Designing a minibinder against a 4Fe-4S dicluster protein

The target is a 4Fe-4S dicluster domain-containing protein from the Terrabacteria group, or possibly one domain of it.

Target sequence: MAYTITEKCIGCTICARNCPVLAITGEKKKQHMVNDRRCIDCGVCGRSCPQGAVLDNSGETANKISKNQWKKPMIESAVCSACSMCVDGCRFGCLAISMPAFKGDIRVYAELVKPKACVGCGLCESLCPLSAIRMEVIQ

Starting design, a helical minibinder of 91 residues: AEMKRIYLRVKRDAERARRGEISVSELIRRAQRAARELAKIAPREAVRKLERLLDAIARKARRRSRDPMVQRILIEAVEKQFQRLWRLLVQ

Structure prediction before any mutation:
């Protein structure tokens, strides 16, 4: 069961702008809707809603969480093979492949280059074929 | 020269997969054969890393291949690995 938006929604559009898979539609100042077929249950909409208008996938009200408590991807560079799936999947442009240290150096890996743009959705973790990414809160 | 030829073949196969002329699974199988050809001309570590990644991508594709976004990302991942290796080794 996907996240849902209730009548408490005031149409501020925060959830739609921050959805990693663009599952949320709605007009400004009107109740927004989640496309349940697109939703990946990441919770970004719930923890960003100032009105408590979002129910999680268990039907319970999701609580807003301060952005400094949102998880960020931690990449295990020794495991990563630089396939770029996480980079290509992130619509916020948060990840990039590292620069080689010298010509012919094959030791490149994904890294978080724009942490402020990251919404903590975990799509990159889900896409990684080698399980090199963990979502963690960074103090 | 031989690395560039192998890359261009994989790129062509990736375009065919984007057009639906071959499946993502077939693209991956062809890429796996191309990686074995590289064993004769590329460092063993690079080829082993490529082969391991292609195997992991194949497993991901079998579980989640129906989503068009995921299919596009898988095709791009395959093509980019050969492009990256060509650029790193030919400079």
């Amino acid at each position: 069961m996907a996240y849902t938006i209730t009548e408490k929604c005031i149409g501020c559009t925060i959830c739609a702008r921050n959805c990693p898979v663009l599952a949320i539609t709605g007009e400004k100042k009107k109740q927004h809707m989640v496309n349940d077929r697109r939703c990946i249950d990441c919770g970004v909409c719930g923890r960003s809603c100032p009105q408590g208008a979002v129910l999680d996938n268990s039907g319970e009200t999701a609580n807003k969480i301060s952005k400094n408590q949102w998880k960020k991807p931690m990449i295990e560079s020794a495991v990563c093979s630089a396939c770029s799936m996480c980079v290509d999947g992130c619509r916020f442009g948060c990840l990039a492949i590292s620069m080689p240290a010298f010509k012919g150096d094959i030791r490149v890996y994904a890294e978080l280059v724009k942490p402020k743009a990251c919404v903590g959705c975990g799509l990159c973790e889900s896409l990684c074929p080698l399980s090199a990414i963990r979502m963690e809160v960074i103090q | 020269a031989e690395m560039k030829r192998i890359y261009l073949r994989v790129k062509r196969d990736a375009e065919r997969a984007r057009r639906g002329e071959i499946s993502v699974s077939e693209l991956i199988r062809r890429a796996q054969r191309a990686a074995r050809e590289l064993a004769k001309i590329a460092p063993r570590e690079a080829v082993r890393k490529l082969e391991r990644l292609l195997d992991a991508i194949a497993r991901k594709a079998r579980r989640r291949s129906r989503d068009p976004m995921v299919q596009r990302i898988l095709i791009e991942a395959v093509e980019k690995q050969f492009q990256r290796l060509w650029r790193l080794l030919v400079q």

The site on the target combines helical residues, including Met85, Asp88 and Leu127, with loops around Ser81 to Ser84, Pro100 to Val108 and Cys128 to Leu130. The binder faces it with helices 3 and 4.

Binding was never measured, and every structure and outcome here is a computed prediction. Each variant is built on the best design so far, the incumbent, and compared with it.

1. What happens with K49H/D67G? Binder Lys49, in helix 3, rests against target Ser81 and hydrogen bonds to the backbone of target Ile106, while Asp67, in a binder loop, forms a salt bridge with target Arg38. Result: The pair is predicted to weaken binding greatly, and no reliable complex emerges. Losing either polar contact could be responsible, but this variant cannot separate the substitutions.

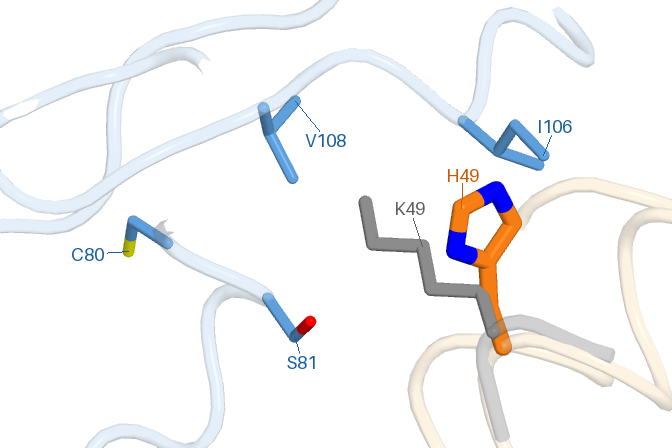
K49H near target Ser81 and Ile106, with the old side chain in gray, the new one in orange and target residues in blue. Each close-up shows one of several predicted models, with close polar atoms joined by dashes; the text follows the consensus of the predictions, so the two can differ.

2. How does E45I/Q81W compare? Glu45, in binder helix 3, has no consistent partner on the target. Gln81, in helix 4, hydrogen bonds to the target backbone at Ala82 and Cys83 and lies against Cys83. Result: The variant scores below the incumbent, and its placement on the target is uncertain. Tryptophan may be too bulky beside this loop, though E45I could contribute.

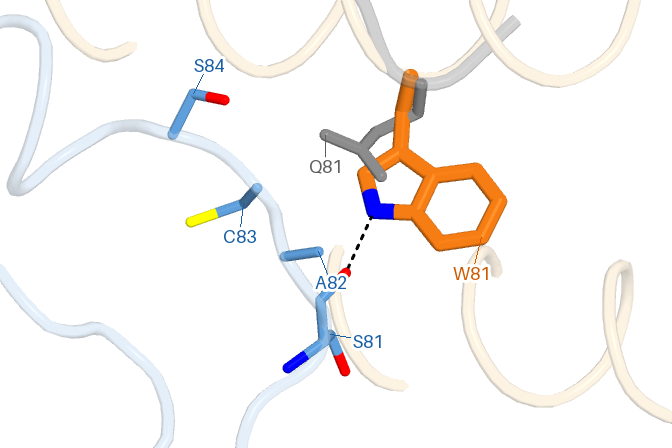
Q81W beside target Ser81, Ala82, Cys83 and Ser84.

3. Ala56, in binder helix 3, sits against target Pro129 and Leu130. What does A56K do? Result: This is expected to be a much weaker binder, with no dependable bound arrangement. A long, charged side chain probably fits poorly where a methyl group met a nonpolar surface.

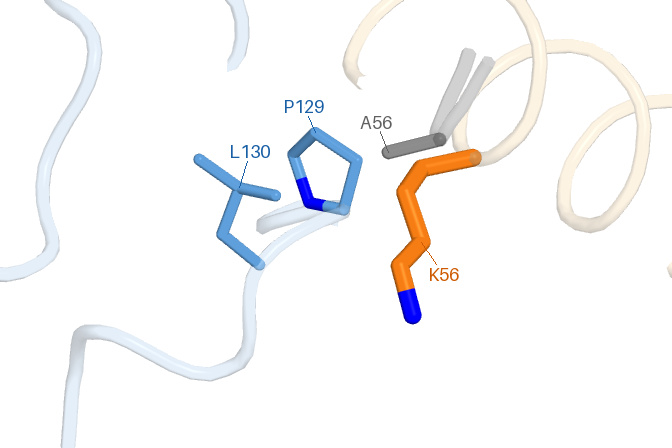
A56K with target Pro129 and Leu130.

4. What if K49F puts an aromatic ring in place of the binder lysine that reaches target Ser81 and the Ile106 backbone? Result: The substitution is predicted to diminish binding sharply, and the binder cannot be placed with confidence. Taken with the histidine variant, this suggests that a ring is a poor substitute for the slender, flexible lysine.

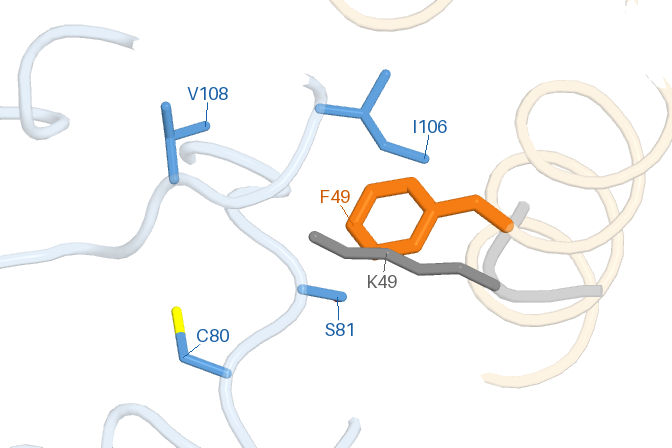
K49F among target Cys80, Ser81, Ile106 and Val108.

5. Near the end of binder helix 4, Leu88 touches target Ile106. How does the shorter side chain of L88V fare? Result: It scores about level with the incumbent and is not kept. Val88 contacts target Gly104 and Ile106, and binder Met69 picks up target Leu123. A smaller hydrophobic residue seems sufficient here.

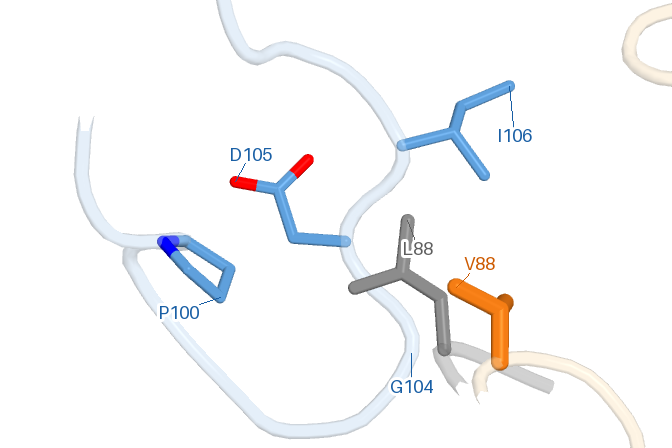
L88V with target Pro100, Gly104, Asp105 and Ile106.

6. What about A56F, which offers target Pro129 and Leu130 a large nonpolar ring instead of the binder's alanine? Result: The variant scores far below the incumbent and yields no trustworthy complex. Since lysine and phenylalanine both fare badly despite their different chemistry, size is the likely limit.

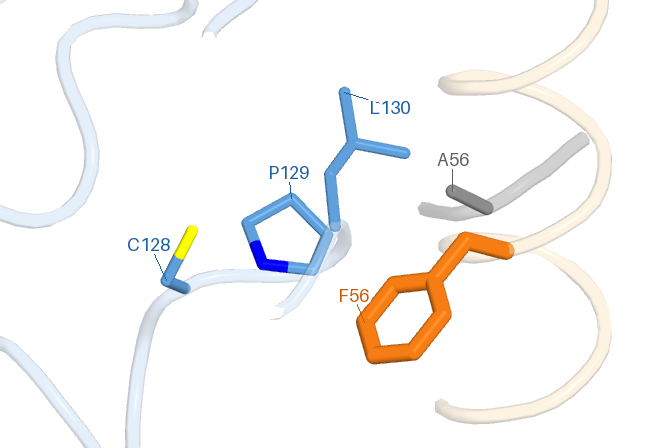
A56F next to target Cys128, Pro129 and Leu130.

7. Lys60, in binder helix 3, hydrogen bonds to the backbone of target Ser126. What follows from K60A? Result: It is predicted to weaken binding severely, leaving the binder's position unresolved. Alanine removes both the amine and most of the hydrocarbon chain carrying it, and this variant alone cannot say which loss matters.

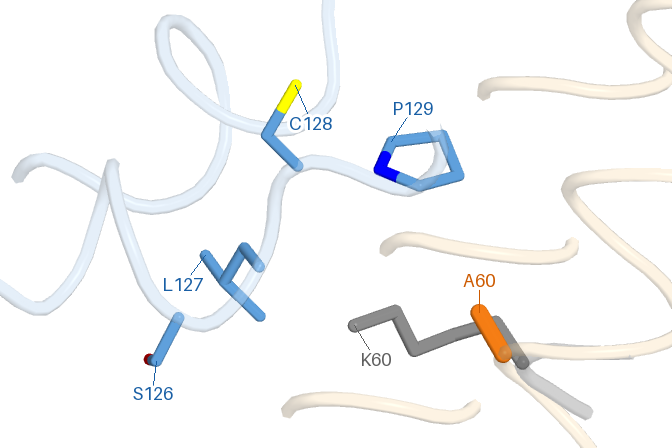
K60A alongside target Ser126, Leu127, Cys128 and Pro129.

8. What comes of E76K/R84L, both in binder helix 4? Glu76 only grazes target Asp88, and Arg84 hydrogen bonds to the backbone of target Ala82. Result: The pair is predicted to strengthen binding greatly, and this variant becomes the incumbent. Lys76 lies against target Asp88 and forms a salt bridge with it, while Leu84 meets target Val108. Binder Leu89 also gains target Ile106, and binder Gln81 loses its hydrogen bond to target Cys83. Turning a charge repulsion into an attraction and adding hydrophobic contact are both plausible benefits, but neither substitution can be credited alone.

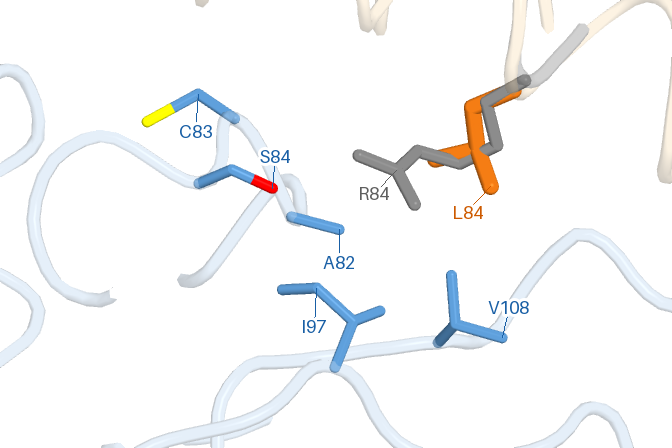
R84L with target Ala82, Cys83, Ser84, Ile97 and Val108.

9. Binder Gln81 now only brushes target Ser81, Ala82 and Cys83. What is the effect of Q81Y? Result: The variant is expected to be a far weaker binder. Tyr81 contacts target Ala82, but binder Leu53 and Leu84 lose target Leu130 and Val108, respectively, even as some contacts form elsewhere. As with tryptophan, a large ring here may push the binder out of its seat.

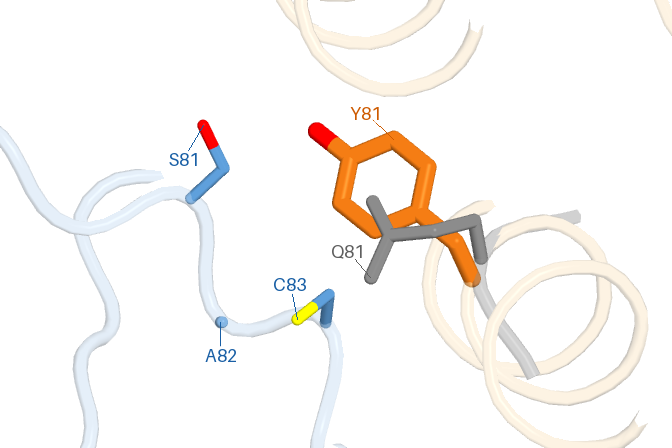
Q81Y beside target Ser81, Ala82 and Cys83.

10. Where does E45Y/L53A, in binder helix 3, rank? In the incumbent, Glu45 touches target Ile106, and Leu53 nestles among target Ser81, Cys83 and Leu130. Result: It scores far below the incumbent. Tyr45 retains target Ile106, whereas Ala53 is left skimming target Ser81, and binder Ile57, Ala77 and Leu89 also lose contacts. A gap left by the leucine is a likely cause, although the tyrosine cannot be ruled out.

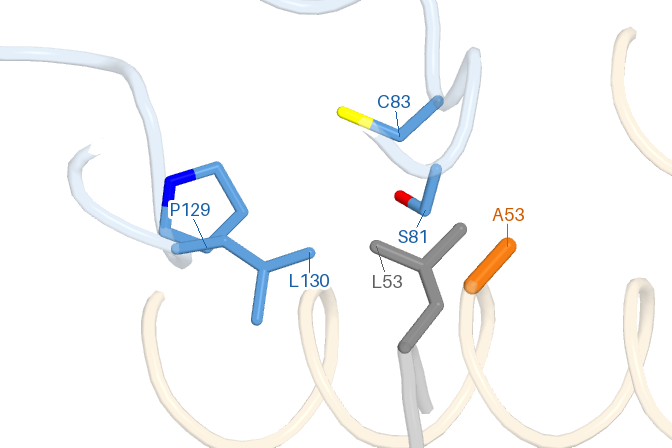
L53A among target Ser81, Cys83, Pro129 and Leu130.

11. Ala77, in binder helix 4, lies against target Cys83 and Met85. How does the interface respond to A77V? Result: The substitution is predicted to diminish binding greatly. Val77 keeps only target Met85, binder Lys49 and Lys60 lose their hydrogen bonds to the target backbone, and binder Leu84 parts from target Val108. Such scattered losses suggest that the branched side chain wedges the surfaces apart.

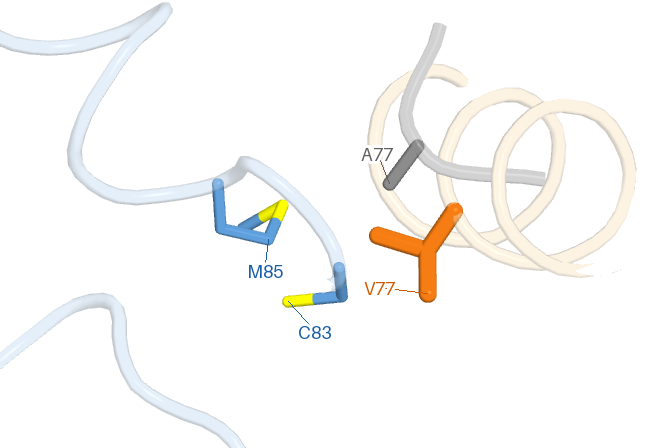
A77V with target Cys83 and Met85.

12. What does K60M change? Binder Lys60 still hydrogen bonds to the backbone of target Ser126, and in the incumbent it also runs along target Leu127 and Pro129. Result: The substitution is predicted to boost binding and is carried forward. Met60 gives up the hydrogen bond and keeps the other contacts. Set beside K60A, this implies that the position needs a long nonpolar reach, which methionine supplies without bringing a charge against hydrophobic residues.

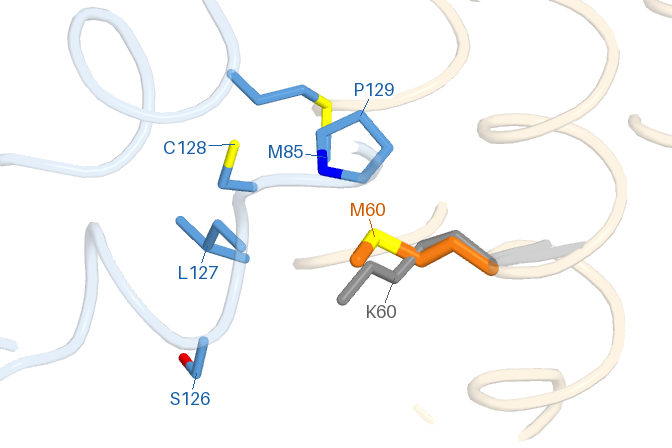
K60M near target Met85, Ser126, Leu127 and Pro129.

13. What happens when L53V shortens the binder leucine that meets target Ser81, Cys83 and Leu130? Result: Predicted binding is essentially unchanged, and Leu53 stays. Val53 holds target Ser81 and Cys83 but not Leu130. Binder Lys49 gains target Ser81, while binder Ile57 and Ile73 lose target Pro129 and Asp88. Valine apparently fills enough of the space, where alanine may not.

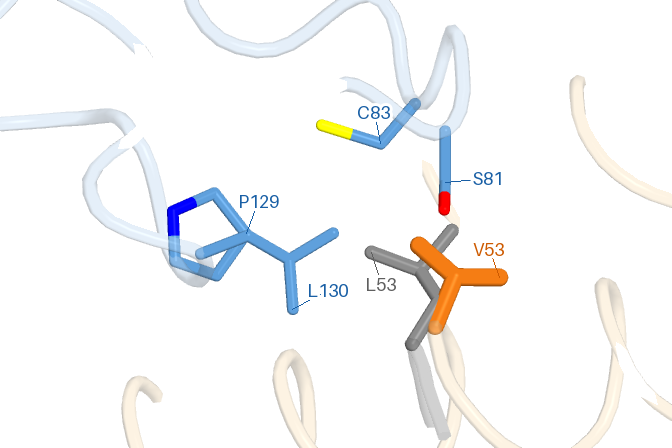
L53V with target Ser81, Cys83, Pro129 and Leu130.

14. In the current incumbent, binder Ala77 rests on target Met85. How does A77L fare? Result: This is expected to be a much weaker binder. Leu77 reaches target Cys83 as well as Met85, and other contacts appear, but binder Ala56, Ile57 and Met60 lose target Leu130, Pro129 and Leu127, respectively. Together with valine, leucine points to a tight spot, where added bulk disturbs the fit of neighboring helix 3.

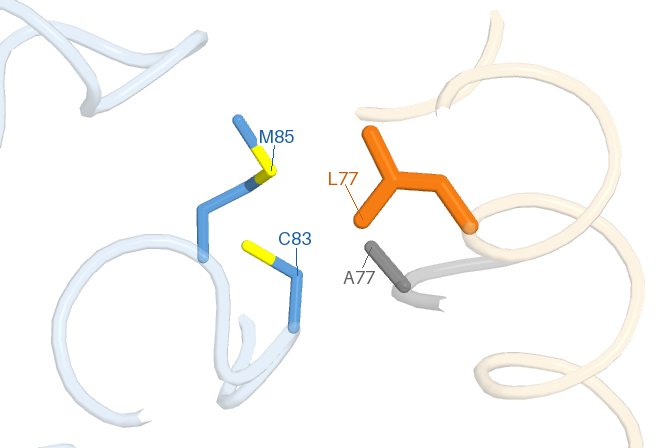
A77L next to target Cys83 and Met85.

15. Arg52, in binder helix 3, leans on target Leu130. What does R52K, which keeps the positive charge, do? Result: The variant scores about the same as the incumbent, so Arg52 remains. Lys52 makes the same contact, presumably because either residue can offer a hydrocarbon stem to the target's leucine.

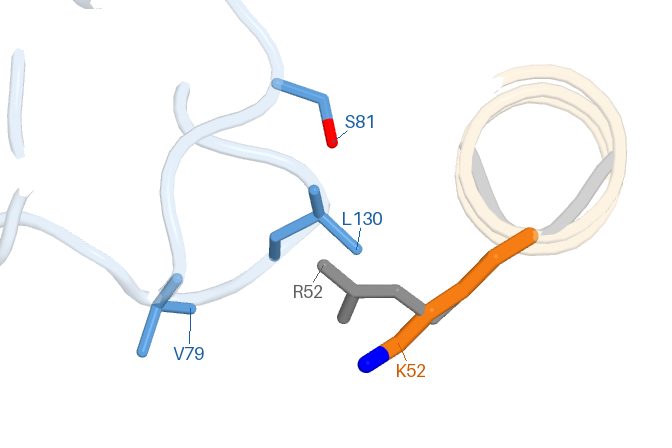
R52K near target Val79, Ser81 and Leu130.

16. What if L84Y swaps the binder leucine on target Val108 for a larger, partly polar ring? Result: It is predicted to weaken binding. Tyr84 hydrogen bonds to the backbone of target Asp105 but leaves Val108. Despite some gains elsewhere, binder Ala46, Leu53 and Leu88 lose target Ile106, Leu130 and Pro100, respectively. The new hydrogen bond seems not to repay the lost nonpolar packing.

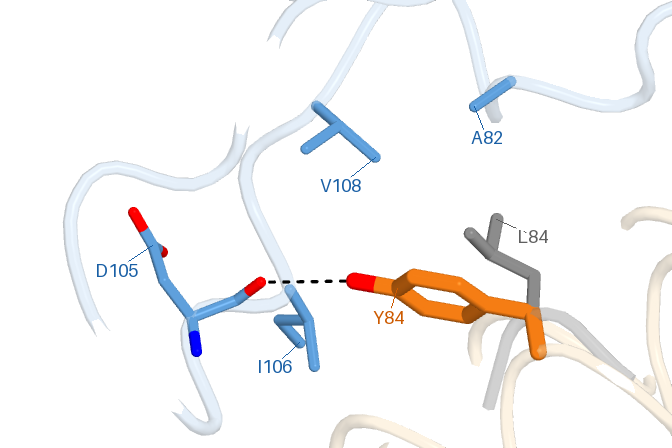
L84Y among target Ala82, Asp105, Ile106 and Val108.

17. How does K80M/L88F, in binder helix 4, compare? Lys80 forms a salt bridge with target Asp88. Leu88 contacts target Pro100 and Ile106, and its backbone hydrogen bonds to that of target Gly104. Result: The pair scores far below the incumbent. Met80 finds no lasting partner, Phe88 retains only target Ile106, and binder Glu45, Ala46 and Ala56 shed contacts. The missing salt bridge, the bulkier ring or both could be responsible.

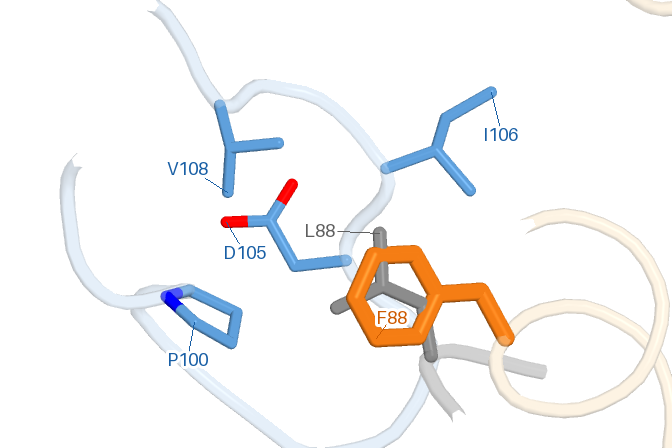
L88F with target Pro100, Asp105, Ile106 and Val108.

18. Ala1, in the loop at the binder's N terminus, makes no persistent contact with the target. What does A1G do? Result: The variant scores above the incumbent and replaces it. Gly1 has no regular partner either, so the contacts do not explain the gain.

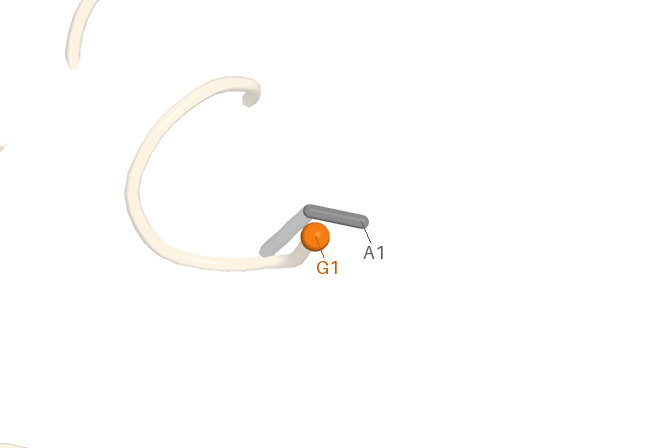
A1G, with no target residue near enough to be drawn.

The best design overall carries A1G/K60M/E76K/R84L. It is expected to be a far stronger binder than the start, and its interface is predicted with confidence.

Final sequence: GEMKRIYLRVKRDAERARRGEISVSELIRRAQRAARELAKIAPREAVRKLERLLDAIARMARRRSRDPMVQRILIKAVEKQFQLLWRLLVQ

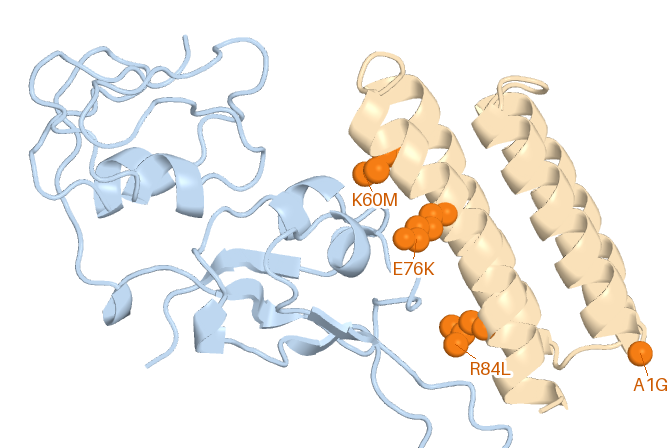
The whole final complex, with the target in pale blue, the binder in pale orange and side chains that differ from the start as orange spheres.

What, then, does this target want from a binder? The predictions favor a close-fitting, largely nonpolar face. On binder helix 3, that means leucine or valine at 53 against target Ser81 and Cys83, isoleucine at 57 on target Pro129, and a long side chain at 60, with methionine the best tried, across target Leu127 and Pro129. On helix 4, Ile73 and Leu74 cover target Met85, while leucines at 84, 88 and 89 meet target Val108, Pro100 and Ile106. Lysines at binder positions 76 and 80 pair with target Asp88, though neither position was changed alone.

The predictions also favor keeping alanine at binder positions 56 and 77, where every larger residue tried is heavily penalized. They argue against rings at 49 and 81, tyrosine at 84 and alanine at 60. Less certainly, because the evidence comes from paired substitutions, they discourage alanine at 53, removal of the charge at 80 and phenylalanine at 88.